# Designing a nanobody against NXNL2

The target is human nucleoredoxin-like protein 2 (NXNL2).

Target sequence: MVDILGERHLVTCKGATVEAEAALQNKVVALYFAAARCAPSRDFTPLLCDFYTALVAEARRPAPFEVVFVSADGSSQEMLDFMRELHGAWLALPFHDPYRHELRKRYNVTAIPKLVIVKQNGEVITNKGRKQIRERGLACFQDWVEAADIFQNFSV

Starting nanobody, numbered sequentially along the chain: QLQLVESGGGLVQPGGSLRLSCEASGFTFSDYAMGWYRQAPGKQRELVAFITRGGSTNYADSVKGRFTISRDNAKNTVYLQMNSLRPEDTAIYYCAAGEYTIEWDSGSYEVTYDYWGKGTPVTVSS

Folding the sequences together gives this model.
Amino acid sequence: MVDILGERHLVTCKGATVEAEAALQNKVVALYFAAARCAPSRDFTPLLCDFYTALVAEARRPAPFEVVFVSADGSSQEMLDFMRELHGAWLALPFHDPYRHELRKRYNVTAIPKLVIVKQNGEVITNKGRKQIRERGLACFQDWVEAADIFQNFSV
Amino acid sequence: QLQLVESGGGLVQPGGSLRLSCEASGFTFSDYAMGWYRQAPGKQRELVAFITRGGSTNYADSVKGRFTISRDNAKNTVYLQMNSLRPEDTAIYYCAAGEYTIEWDSGSYEVTYDYWGKGTPVTVSS
Repeated sequence: MVDILGERHLVTCKGATVEAEAALQNKVVALYFAAARCAPSRDFTPLLCDFYTALVAEARRPAPFEVVFVSADGSSQEMLDFMRELHGAWLALPFHDPYRHELRKRYNVTAIPKLVIVKQNGEVITNKGRKQIRERGLACFQDWVEAADIFQNFSV
Repeated sequence: QLQLVESGGGLVQPGGSLRLSCEASGFTFSDYAMGWYRQAPGKQRELVAFITRGGSTNYADSVKGRFTISRDNAKNTVYLQMNSLRPEDTAIYYCAAGEYTIEWDSGSYEVTYDYWGKGTPVTVSS
């Protein structure tokens, strides 16, 4: 994950700043491209929140999984309100970080919502994360963690 | 796999009404956006209406005010109520299920449909 986020910082919905490397190391990372005014993003976000909550926030042994929201919102307030309303307790690139646009180009994201599952080095495990969650639920994470070569006990 | 079966098509006079149904079988119908498309002879397939999993609707300009899309997740069914039918509504009507997205640069929606029905014909003629 260090390879694509370098020494950048991420933010929580409460405005706290965390270092990307420390937050994402040894985890499967989902890059979540979305926006508050996008009806399909609003439809999918609760499903992702349930998925994340089951794997991480309410698990007895949290899975090695993190979500990084890459906002296409028009303002910092729209982004923050969206996170507070519908998102799980995951992370985001800061609204003012122009790297949001570089990630969109890198992963060829032309439409939102998009959920791209990546390895620590930024290599794509799948760009169909939304479809896999919708069709397979929590079971799809086992495939992602195997593809990432992460060997860690977690309860799912 | 999700399978889609349309019904309710037929012959109707101008000004008449029809109600199309599309019954889905397979898992997680409630997780899909559902759409109706139509294809007249010699024409390209075109969107008629869609409905998101959250219930938001969108209609082609040519059918606004005359057609209503709805869904019943308990019955795994999507409906198209077609009122004030015109001869130009003559087409094969297809049900589809998939994902609805917004293109980043233009703000235009984009729909990627994973599943299509075989279609039900509608003829509007005197």

All structures and binding effects described here are computed, not measured.

## CDR2 and the middle of CDR3

Trial 1 gives the binder serine in place of Arg53 and valine in place of Glu103. Arg53, in CDR2, hydrogen-bonds to the backbone of target Asp43, while Glu103, in CDR3, only grazes target Thr110 and Ala111. Predicted affinity increases slightly, and this variant becomes the parent sequence, on which further replacements are made. Ser53 hydrogen-bonds to target Asp43, and Val103 remains peripheral. Neither replacement can be credited separately.

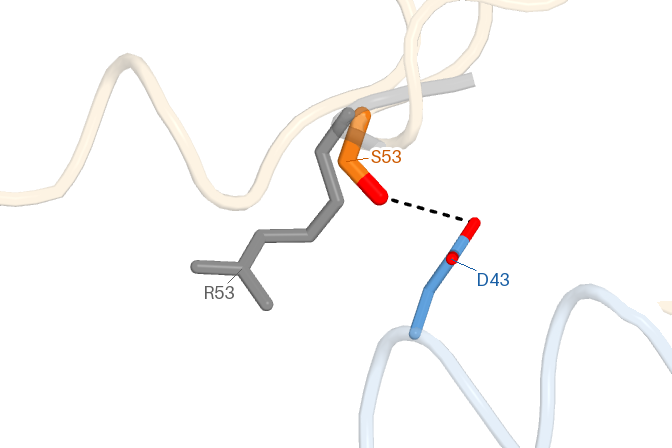
Serine (orange) in place of binder Arg53 (gray), with target Asp43 (blue). Here and below, any dashes link polar atoms that lie close in one sampled model; some don't hold up in repeat predictions, and the text doesn't count them.

Trial 2 puts glutamine in place of binder Val103, at the fringe of target Thr110 and Ala111. The replacement is predicted to boost binding greatly and is kept. Gln103 makes hardly any contact itself, but binder Asp31, in CDR1, now rests against target Phe44 and forms salt bridges with target Arg130 and Arg134. The benefit may come indirectly from how the loops settle, since local contacts do not explain it.

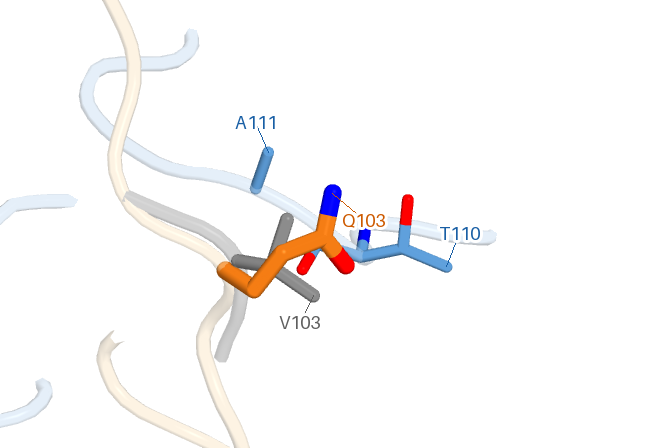
Glutamine in place of binder Val103, with target Thr110 and Ala111.

In trial 3, the binder has glutamate in place of Gln103 and lysine in place of Ser108. Gln103 skims target Thr110 and Ala111, and Ser108 has no stable partner. Predicted affinity decreases sharply, so the parent sequence stands. Neither new side chain engages the target appreciably, and binder Asp31 loses the contacts it gained in trial 2. That loss may explain the decline, though either replacement could be responsible.

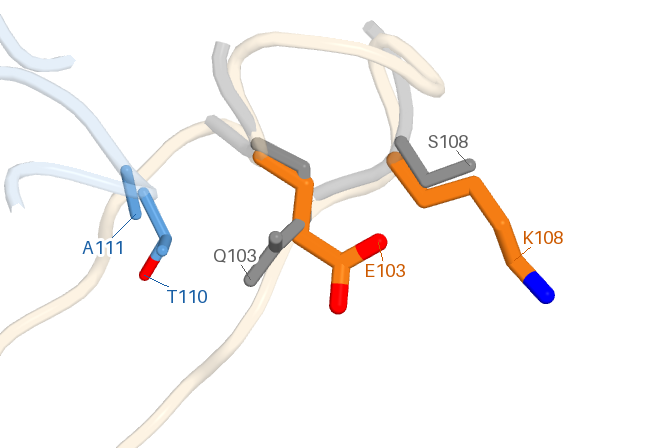
Glutamate in place of binder Gln103 and lysine in place of Ser108, with target Thr110 and Ala111.

Trial 4 combines glutamate in place of the binder's peripheral Gln103 with leucine in place of Trp104. The tryptophan lies against target Phe33, Ala72, Arg104, Val109 and Ile112, and shares a backbone hydrogen bond with target Thr110. The pair is predicted to diminish binding and is dropped. Leu104 keeps that bond but packs only against target Thr110 and Ile112, and binder Asp31 again loses its salt bridges. Leucine probably cannot cover the surface that the broad indole ring does, although its effect is not isolated.

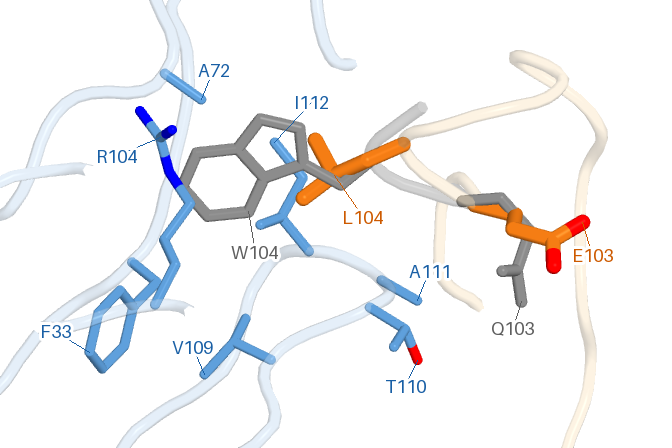
Leucine in place of binder Trp104 and glutamate in place of Gln103, with target residues including Phe33, Ala72, Arg104, Thr110 and Ile112.

Trial 5 again puts glutamate in place of binder Gln103, beside target Thr110 and Ala111, now with tyrosine in place of binder Glu110, which has no lasting contact. Predicted affinity decreases, and neither replacement is kept. Tyr110 finds no partner and Glu103 stays marginal, so the contacts offer no explanation.

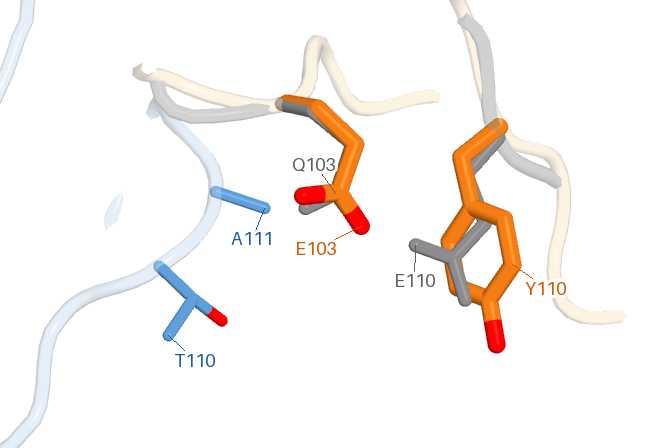
Glutamate in place of binder Gln103 and tyrosine in place of Glu110, with target Thr110 and Ala111.

## CDR1, the end of CDR3 and the target helices

Trial 6 introduces glutamate in place of both Asp31 and the lightly engaged Gln103 of the binder. Asp31 lies against target Phe44 and Arg134 and pairs with the charges of target Arg130 and Arg134. These replacements are predicted to diminish binding greatly and are discarded. Glu31 touches target Leu47 and Arg134 but forms neither salt bridge, suggesting that an extra methylene group misplaces the carboxylate. However, Glu103 is shared by trials 3 to 6 and may contribute to each decline.

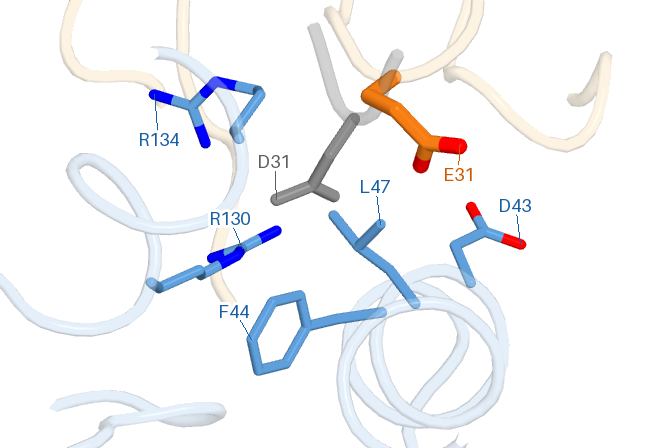
Glutamate in place of binder Asp31, with target Asp43, Phe44, Leu47, Arg130 and Arg134.

Trial 7 tests tyrosine in place of binder Phe27, a CDR1 residue with no persistent target contact. A large decrease in predicted affinity leaves the parent sequence as it is. Tyr27 also lacks a partner, and despite some new contacts elsewhere, binder Asp31 loses its salt bridges and its contact with target Phe44. The added hydroxyl may shift CDR1 in this sequence context.

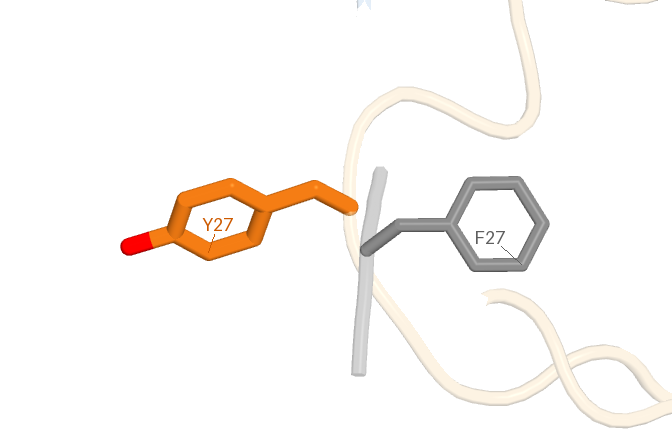
Tyrosine in place of binder Phe27, with no target residue near enough to be drawn.

Trial 8 pairs tyrosine in place of the binder's unengaged Phe27 with arginine in place of Ser30, which brushes target Leu47 and Arg134. Together they are predicted to boost binding slightly, and both enter the parent sequence. Tyr27 now meets target Glu135, while Arg30 lies along target Leu47 and forms a salt bridge with target Asp50. Comparison with trial 7 shows that Arg30 more than offsets the predicted cost of Tyr27 alone, perhaps because its long side chain steadies the loop against the helix.

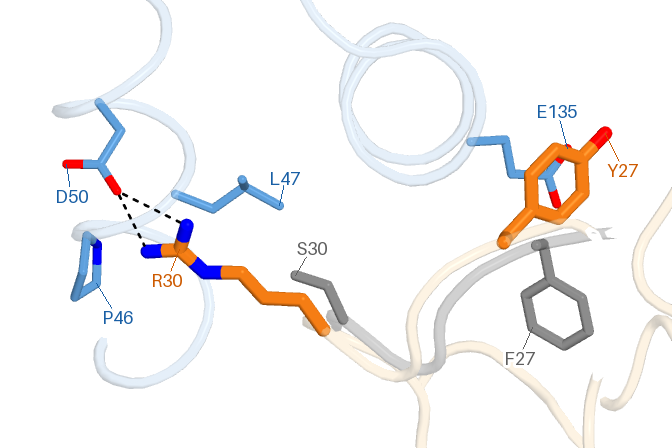
Arginine in place of binder Ser30 and tyrosine in place of Phe27, with target Pro46, Leu47, Asp50 and Glu135.

In trial 9, tyrosine stands in place of binder Asp114, a CDR3 residue that forms a salt bridge with target Lys131 but sits near the like charge of target Glu135. Predicted affinity decreases steeply, and the aspartate stays. Tyr114 leans on the lysine without pairing with its charge, and binder Tyr27 and Arg30 lose their contacts. The salt bridge appears to be worth more than any relief from repulsion.

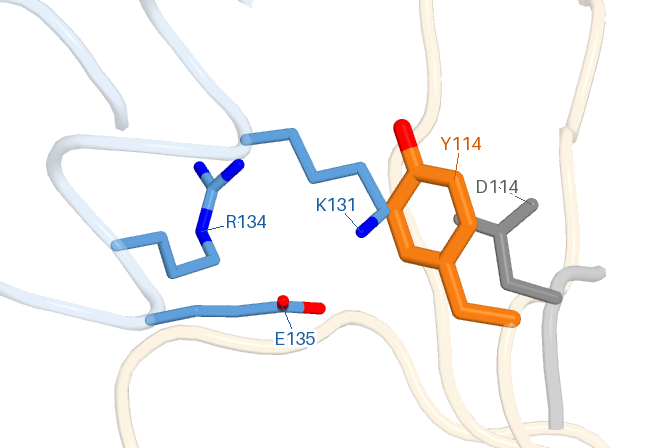
Tyrosine in place of binder Asp114, with target Lys131, Arg134 and Glu135.

Trial 10 gives the binder phenylalanine in place of Tyr27, serine in place of Arg30 and threonine in place of Gln103. Tyr27 touches target Glu135, Arg30 holds target Leu47 and Asp50, and Gln103 grazes target Thr110 and Ala111. The combination is predicted to diminish binding greatly and is set aside. Phe27 keeps the glutamate contact and Thr103 remains peripheral, but Ser30 has no stable partner. Losing the arginine's reach is a plausible cause, though position 103 may also matter.

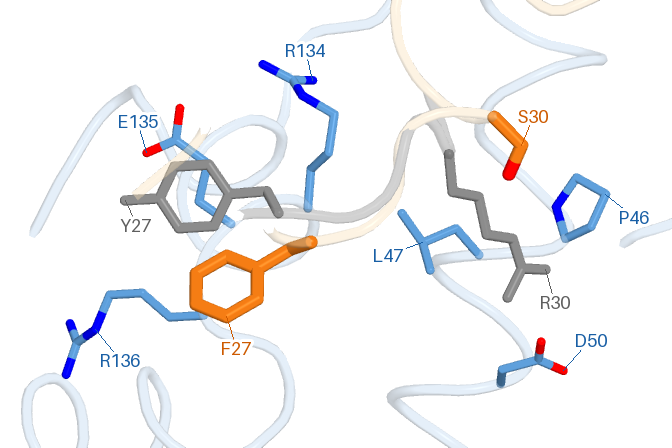
Serine in place of binder Arg30 and phenylalanine in place of Tyr27, with target residues including Leu47, Asp50, Arg134 and Glu135.

## CDR3 and the target loops

Trial 11 puts methionine in place of binder Ile102, which nestles against target Cys38 and Pro40 and shares a backbone hydrogen bond with target Ile112. Predicted affinity is essentially unchanged, and isoleucine is retained. Met102 preserves the backbone bond and packs against target Cys38 and Ile112. This site seems to accept either hydrophobic shape.

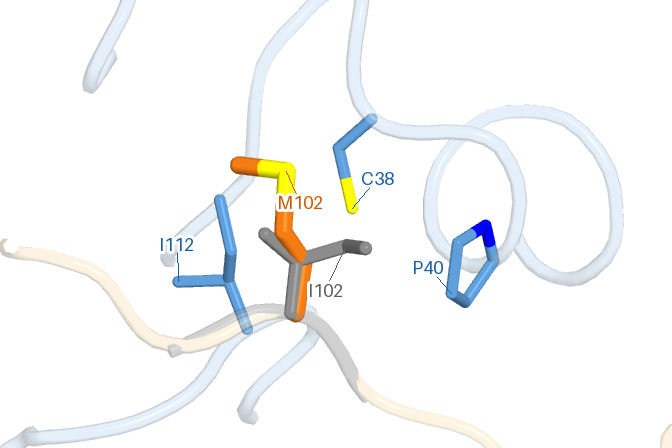
Methionine in place of binder Ile102, with target Cys38, Pro40 and Ile112.

In trial 12, the binder carries tyrosine in place of Ser53 and valine in place of Gln103. Ser53 by now only skims target Asp43, as Gln103 does target Thr110 and Ala111. Predicted affinity increases, and both replacements are carried forward. Both new residues remain marginal, and binder Trp104 loses touch with target Phe33, so the contacts do not account for the gain. Because trial 2 strongly favors glutamine over valine, either Tyr53 compensates or the preference at 103 depends on the surrounding sequence.

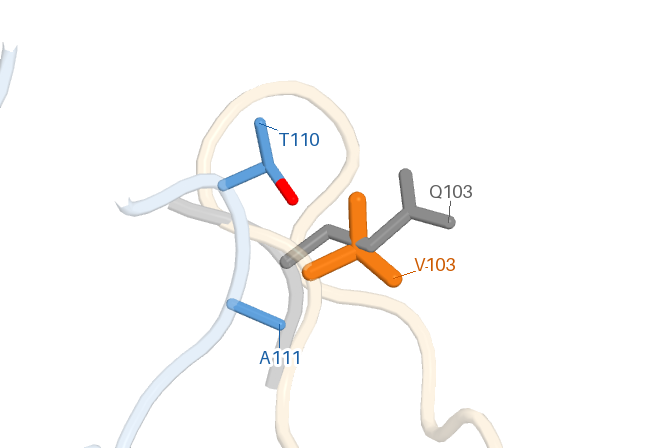
Valine in place of binder Gln103, with target Thr110 and Ala111.

## CDR1 and CDR2 along the target helices

Trial 13 tests asparagine in place of binder Tyr27, which contacts target Glu135, and glutamine in place of binder Arg30, which contacts target Leu47 and Asp50. Predicted affinity holds about level, and the parent sequence is retained. Asn27 scarcely reaches the glutamate, while Gln30 keeps the leucine contact without the salt bridge. Packing against target Leu47 may therefore matter more at position 30 than charge.

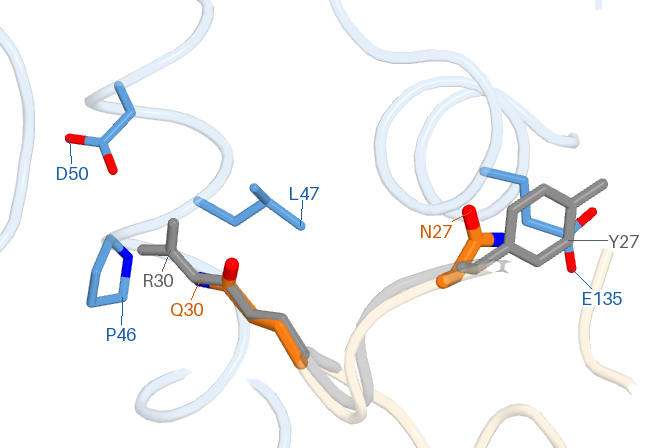
Glutamine in place of binder Arg30 and asparagine in place of Tyr27, with target Pro46, Leu47, Asp50 and Glu135.

Trial 14 introduces lysine in place of binder Gly54, a CDR2 residue whose backbone hydrogen-bonds to target Asp43. This replacement is predicted to diminish binding and is not adopted. Lys54 presses against the aspartate with neither that bond nor a salt bridge, and binder Trp104 loses its packing against target Ile112. Glycine probably permits a close backbone approach that the long side chain hinders.

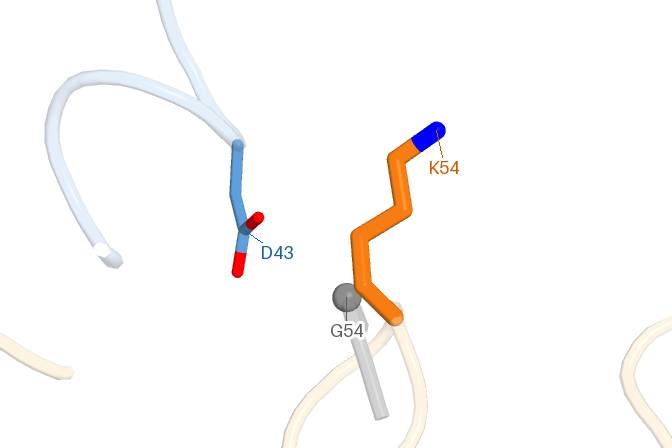
Lysine in place of binder Gly54, with target Asp43.

## The whole interface

The best design comes from trial 12, and its predicted affinity is far above that of the starting nanobody. It has tyrosine in place of Phe27, arginine in place of Ser30, tyrosine in place of Arg53 and valine in place of Glu103.

Final sequence: QLQLVESGGGLVQPGGSLRLSCEASGYTFRDYAMGWYRQAPGKQRELVAFITYGGSTNYADSVKGRFTISRDNAKNTVYLQMNSLRPEDTAIYYCAAGEYTIVWDSGSYEVTYDYWGKGTPVTVSS

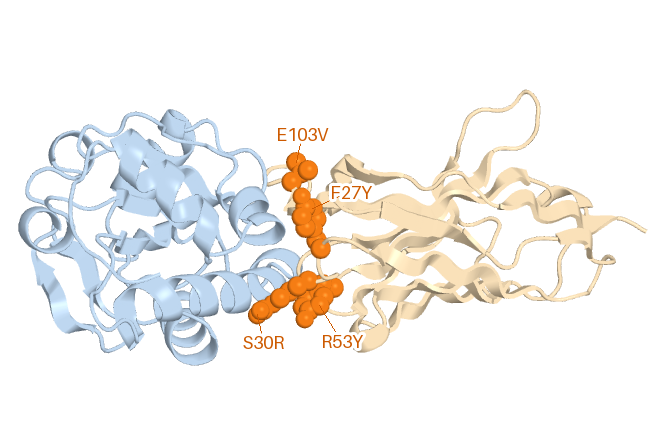
The final complex, with the target pale blue, the binder pale orange and the side chains that differ from the start as orange spheres.

Along the target loops, the predictions favor a hydrophobic CDR3 that makes backbone hydrogen bonds to target Thr110 and Ile112, with isoleucine or methionine at binder position 102 and probably a large aromatic residue at 104. Opposite the basic patch of target Arg130, Lys131 and Arg134, they favor acidic binder residues: Asp114, apparently the short Asp31, and Glu99, which is never varied. Binder Tyr32, Tyr100, Tyr109 and Tyr115 add further modelled contacts but are likewise untested.

Along the helix bearing target Asp43 and Leu47, the predictions favor glycine at binder position 54 and a side chain at 30 long enough to reach the leucine. They argue against tyrosine at 114, lysine at 54, tyrosine at 27 while serine occupies 30 and, less certainly, glutamate at 31 or 103. Binder position 103 can shift predicted affinity greatly while hardly meeting the target, so it is best judged afresh in each new sequence.